Biochemist: The target is bacterial Nudix hydrolase 1: MNHPKVGIGVLIFQDTKILLGQRIKSHGLSTWGPPGGHLEYGETFEECAIRETKEETGLVISNPTVIAVTNDVFKEEQKHYVSIFLRAKYPQGQMVENLEQDKVASWEWIDIDLLPENLFLPLKNLLQAKGRAFFTMSFDSEMNSITAS

The starting minibinder is: MIYNSFFEFPEELQEIVLELIRKYRESGSKGAILYYFEFDGEEKIFIIDQKNVALVLGPYDFLVLRG

Predicted structure:
């Protein structure tokens, strides 16, 4: 039995805009998705988010927070990912670079109210499950804690 | 079924989650581990790292817990 792979997506916010790149290689071709990649053996979600963001955009983010998980079946490509989404603030004063030009056409700041129709499947699934308002919610709420303290 | 917090889970689901957290802690892993578990007659997905639990309970039924 094949197991799903674990993917990481990093939603980097500058005000009401998130950083999206148009994919030009691999699954989800031509769709817009956040920085991210495969979770590597031994990494935490935060470590993976920081590593992938730096590798793809040069941005050094701090304290990304896990906000969601999606179960994503790419039927046409016959791939299955469980995607972990983390939220981070844009690190002021840093320039976004395109460091993997063979995989991403460009990185663009896109307003959450003006998202393109062709979103990368995991991000599309997240929006369908939670709605756009989810992107602006604080996720430091204690209602998601396992413990009451 | 859509749950908004751990405390909304049926007792059986709460017990499974706590047991998987215990199993993770006993593993000594520094990184994330994916576990499968059965609940309500279906296979579910549990992913955990040192700070977070992520649960996939259905096609649009996802929950992230901190602990």
């Amino acid at each position: 039995m094949n197991h799903p792979k674990v993917g990481i997506g990093v939603l980097i916010f500058q005000d009401t805009k998130i950083l999206l790149g148009q994919r030009i290689k691999s699954h989800g071709l031509s769709t817009w998705g956040p920085p991210g990649g495969h979770l590597e053996y031994g990494e935490t979600f935060e470590e993976c988010a920081i590593r992938e963001t730096k590798e793809e955009t040069g941005l050094v983010i701090s304290n990304p927070t896990v906000i969601a998980v999606t179960n994503d079946v790419f039927k046409e490509e016959q791939k299955h990912y469980v995607s972990i989404f983390l939220r981070a603030k844009y690190p002021q004063g840093q320039m976004v670079e395109n460091l993997e030009q063979d995989k991403v056409a460009s990185w663009e700041w896109i307003d959450i109210d003006l998202l393109p129709e062709n979103l990368f499947l995991p991000l599309k699934n997240l929006l369908q499950a939670k709605g756009r308002a989810f992107f602006t919610m604080s996720f430091d709420s204690e209602m998601n804690s396992i413990t009451a303290s | 079924m859509i749950y908004n917090s751990f405390f909304e889970f049926p007792e059986e689901l709460q017990e499974i989650v706590l047991e998987l957290i215990r199993k993770y802690r006993e593993s000594g892993s520094k990184g994330a581990i994916l576990y499968y578990f059965e609940f309500d007659g279906e296979e579910k997905i549990f992913i955990i790292d040192q700070k977070n639990v992520a649960l996939v309970l259905g096609p649009y039924d996802f929950l992230v817990l901190r602990g």

Structural biologist: All the structures and binding effects we discuss are computed predictions, not laboratory measurements.

Biochemist: Binder Lys51 forms a salt bridge with target Glu46. Could you tell me whether K51F improves affinity?

Structural biologist: No, predicted affinity drops. Phenylalanine cannot pair with glutamate's charge, which probably explains the loss. The starting design stays our template, the best so far and the basis for each comparison.

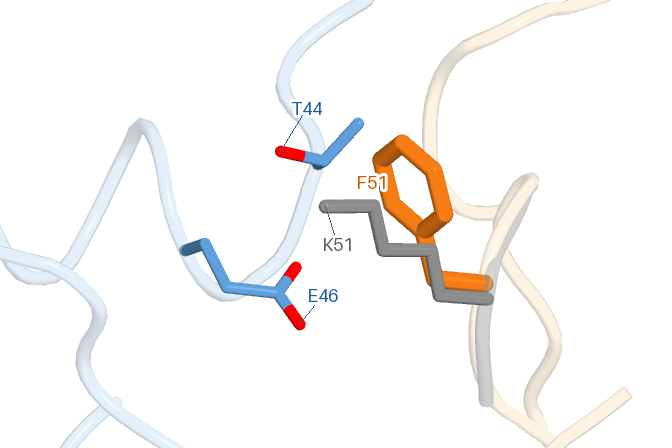
K51F near target Thr44 and Glu46, with the old side chain gray, the new one orange and target residues blue. The close-ups each come from a single predicted structure, whose polar contacts are dashed; the text goes by what most predictions agree on, which may be fewer bonds.

Biochemist: Binder Tyr36 hydrogen-bonds to target His3 and rests against Pro4. Is Y36I with K51A a gain-of-affinity pair?

Structural biologist: No, it greatly reduces predicted affinity. The new side chains can make neither that hydrogen bond nor the Glu46 salt bridge, though I can't apportion the blame.

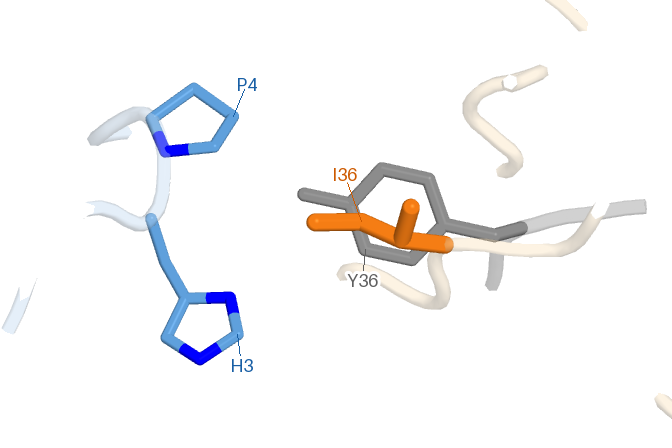
Y36I with target His3 and Pro4.

Biochemist: Val64, on the binder's fourth strand, sits against target Val66, Ile67 and Ala68. Should V64Y be avoided?

Structural biologist: Yes, modelled binding drops. The variant can't be placed reliably, but tyrosine may be too bulky for this hydrophobic patch.

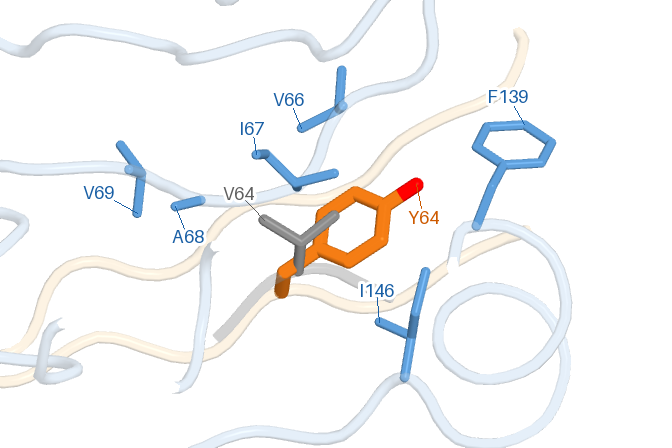
V64Y with target Val66, Ile67, Ala68 and Val69.

Biochemist: On the binder's third strand, Ala54 contacts target Val69, which binder Leu55 only grazes. Characterise the outcome of A54I with L55K.

Structural biologist: Severely impaired binding is predicted. Either extra bulk or a new charge near that valine could be responsible.

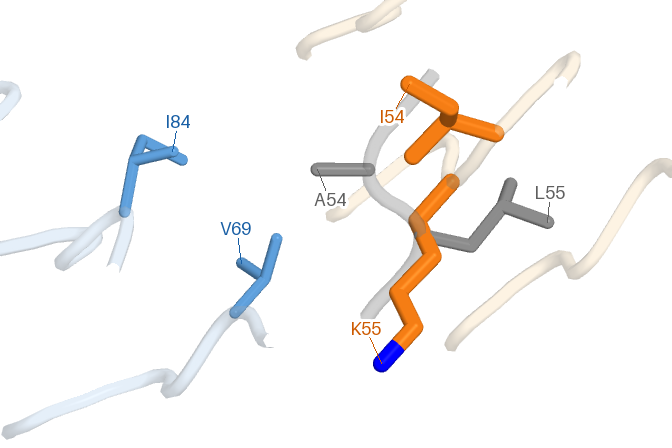
A54I and L55K with target Val69 and Ile84.

Biochemist: The binder's helical Leu18 brushes target Ile146, and its strand residue Val56 meets target Val69 and Asn71. Does L18I with V56A improve affinity?

Structural biologist: No, computed affinity falls. Alanine may leave a gap against the target's strand, although the helix substitution could also matter.

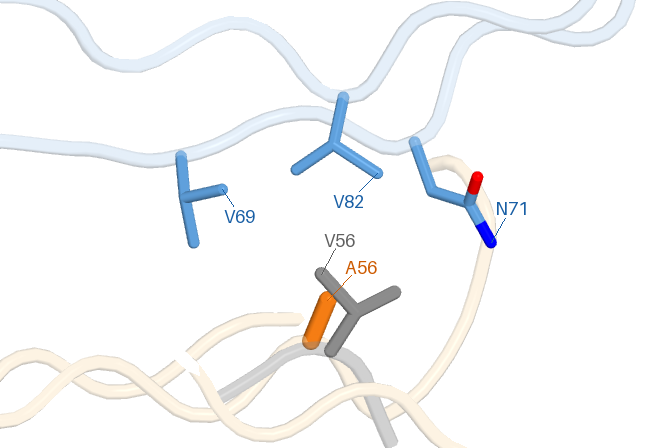
V56A with target Val69, Asn71 and Val82.

Biochemist: Binder Asn52 lies against target Phe45 and Val66, while binder Tyr60 hydrogen-bonds to target Gln128 and touches Ala129. Does N52V with Y60N bring a gain in affinity?

Structural biologist: No, predicted affinity is much lower. The shorter residue at 60 may not reach its partners, or branched valine may fit poorly at 52.

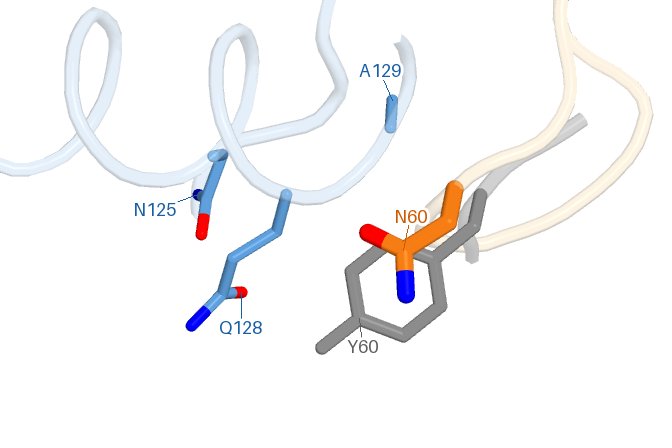
Y60N with target Asn125, Gln128 and Ala129.

Biochemist: Binder Leu55 has just that glancing contact with target Val69. Should L55K alone be avoided?

Structural biologist: Yes, modelled binding drops sharply, so it could account for the earlier loss with A54I. The contacts don't explain this; perhaps leucine supports the binder's own fold.

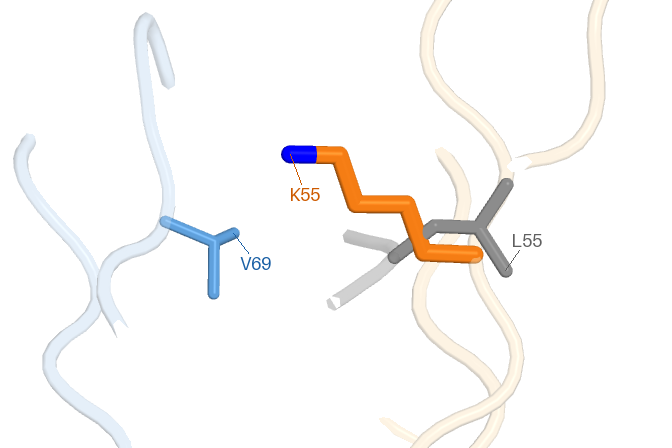
L55K with target Val69.

Biochemist: Binder Arg66 leans on target Phe139 and pairs its backbone with Asn144 and Ile146. How would you characterise R66N together with A54V, beside target Val69?

Structural biologist: Binding is predicted to suffer. Asparagine could keep the backbone bonds, so lost side-chain packing, or crowding at 54, seems likelier.

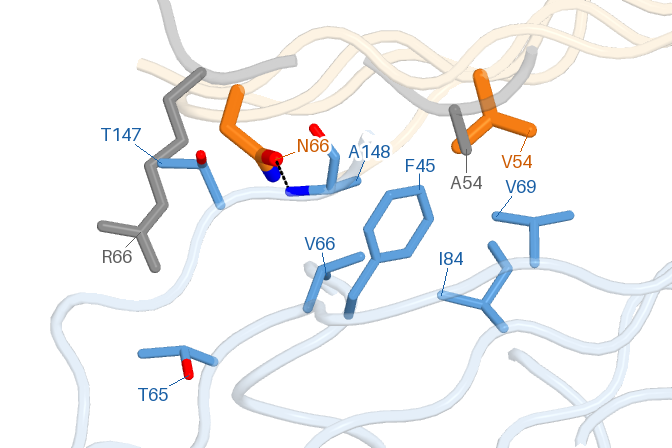
R66N and A54V with target Phe45, Val66, Val69 and Ile84.

Biochemist: Gly31, in a binder loop, skims target Gly42, Glu43 and Thr44. Does affinity improve with G31T plus V64M, at the target's Val66 patch?

Structural biologist: No, computed affinity falls steeply. Threonine may strain a loop that needs glycine's flexibility, and methionine may overfill the patch.

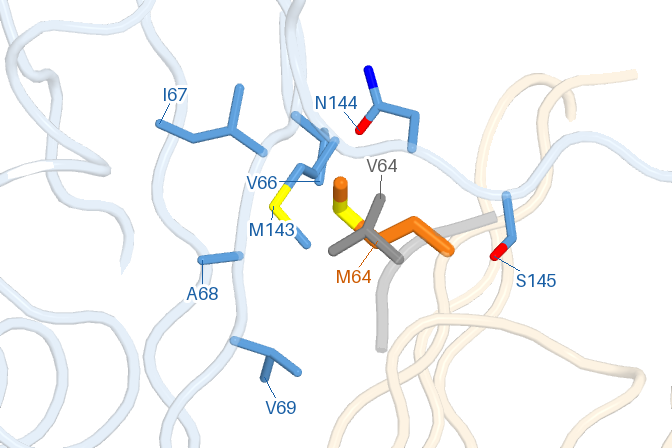
V64M with target Val66, Ala68, Val69 and Met143.

Biochemist: Binder Val64 faces that patch, and binder Arg66 adjoins target Phe139, Asn144 and Ile146. Is V64F with R66K a gain-of-affinity combination?

Structural biologist: No, it reduces predicted affinity greatly. Lysine preserves the charge, so I suspect the ring, as with V64Y, though neither substitution is isolated.

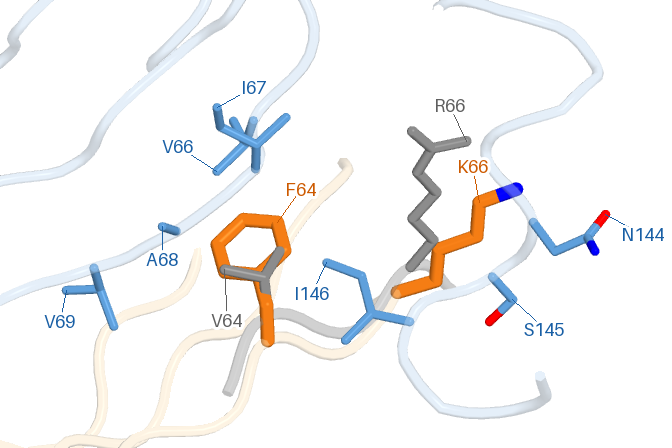
R66K and V64F with target Val66, Ala68, Asn144 and Ile146.

Biochemist: Ile45, on the binder's second strand, contacts target Val82. Should I45L be avoided?

Structural biologist: Yes, expected binding weakens. Leucine has the same size but branches differently, suggesting that shape matters here. The template is still the starting design.

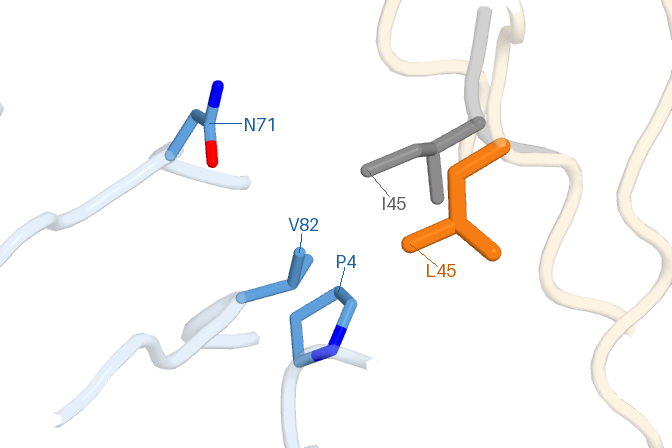
I45L with target Pro4, Asn71 and Val82.

Biochemist: Leu34, on the binder's first strand, only just reaches target Val6. Characterise the outcome of L34T.

Structural biologist: Improved binding is predicted, and this becomes the template. Thr34 also hardly reaches Val6, but binder Ile47 now settles against that valine. Binder Tyr36 loses its hydrogen bond to target His3, and binder Tyr60 loses its bond to target Gln128 and its contact with Ala129. Threonine is smaller and suits strands, so it may let the sheet seat differently.

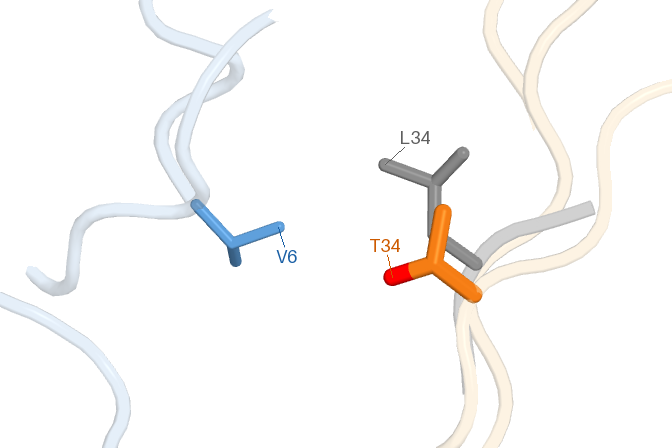
L34T with target Val6.

Biochemist: Binder Tyr60 now merely brushes target Gln128, while binder Phe62 covers target Val69, Thr70 and Ala129. Can you tell me whether Y60D with F62L improves affinity?

Structural biologist: No, predicted affinity drops far below the template's. There is no dependable structure to inspect, but the new charge or the loss of both rings may be costly.

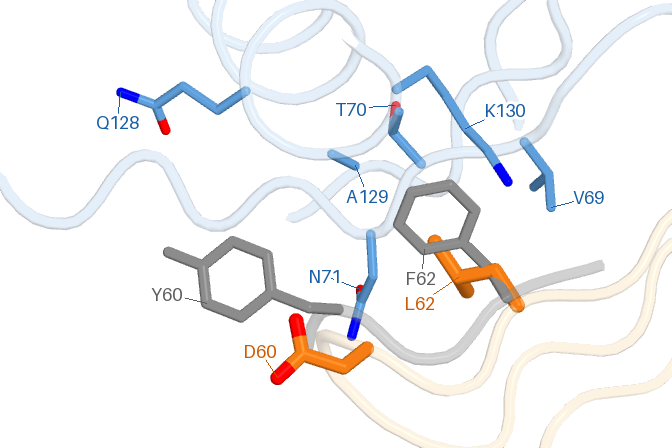
F62L and Y60D with target Val69, Thr70, Gln128 and Ala129.

Biochemist: Phe7, in a binder loop, touches target Thr147. Is there an affinity gain from F7E with F62V, which replaces the ring over target Val69, Thr70 and Ala129?

Structural biologist: Yes, modelled affinity improves, and both join the template. Binder Glu7 grazes target Ser145, binder Val62 keeps only the Val69 contact, and binder Pro59 gains a backbone hydrogen bond to target Asn71. Valine may let the neighbouring loop approach, but either substitution could deserve the credit.

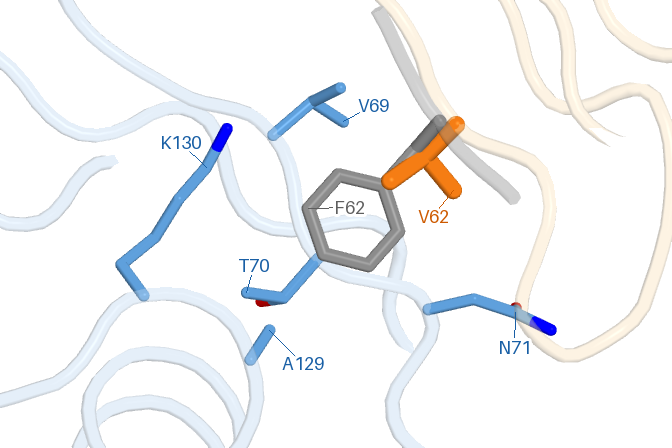
F62V with target Val69, Thr70, Asn71 and Ala129.

Biochemist: Binder Tyr36 rests on target His3, and binder Arg66 keeps its backbone bonds to target Asn144 and Ile146. Should Y36D with R66G be avoided?

Structural biologist: Yes, predicted binding drops heavily, so the template stands. Aspartate lacks a ring to lay against histidine, and glycine may loosen the paired strand.

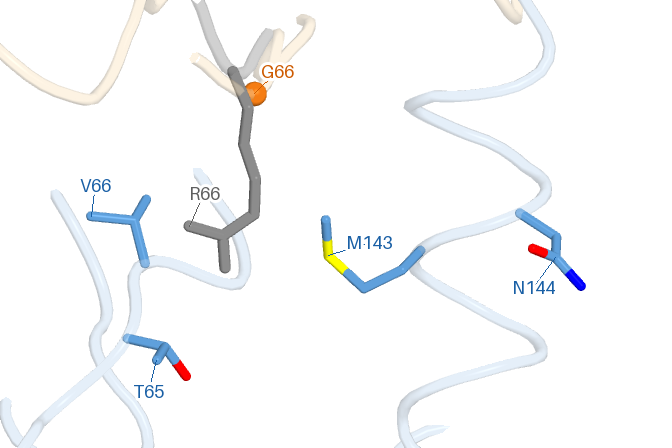
R66G with target Thr65, Val66, Met143 and Asn144.

Biochemist: Binder Asn52 contacts target Phe45 and Val66, and the binder's terminal Gly67 lightly touches target Ile146. Characterise the outcome of N52H with G67L.

Structural biologist: Binding is predicted to improve, and both are kept. His52 has the same partners, and Leu67 still only skims Ile146. Histidine's ring may fit better against Phe45, but the contacts don't settle the cause.

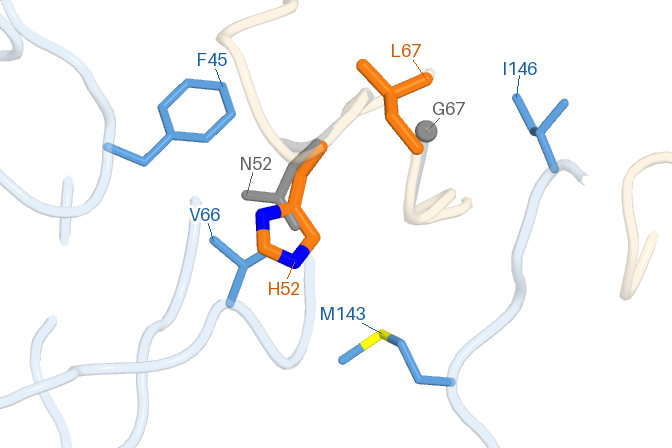
N52H and G67L with target Phe45, Val66, Met143 and Ile146.

Biochemist: Which design is best overall?

Structural biologist: The one carrying F7E, L34T, N52H, F62V and G67L, with a confidently modelled interface and far better predicted binding than the start: MIYNSFEEFPEELQEIVLELIRKYRESGSKGAITYYFEFDGEEKIFIIDQKHVALVLGPYDVLVLRL

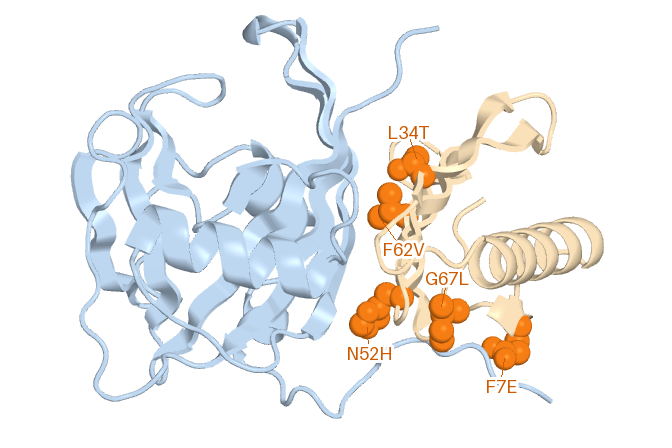
The final complex, with the target pale blue, the binder pale orange and side chains that differ from the start as orange spheres.

Biochemist: What does this target want from a binder?

Structural biologist: The predictions favor a sheet of compact hydrophobic side chains. Binder Ile45 meets target Pro4, and binder Ile47 meets target Val6, Phe45, Val82 and Ile84. The binder's Ala54, Val56, Val62 and Val64 cover the target surface around Val69.

Polar contacts frame that sheet. Binder Ala32 pairs its backbone with target Glu43, as binder Arg66 does with target Asn144 and Ile146, while binder Asp49 hydrogen-bonds to the backbone of target Phe45. The models also favor a positive charge at binder position 51, facing target Glu46, and threonine at 34. Support for rings at 36 and 52 comes only from paired substitutions.

The predictions argue against phenylalanine at binder position 51, lysine at 55, leucine at 45 and tyrosine at 64, where other large side chains are suspect too.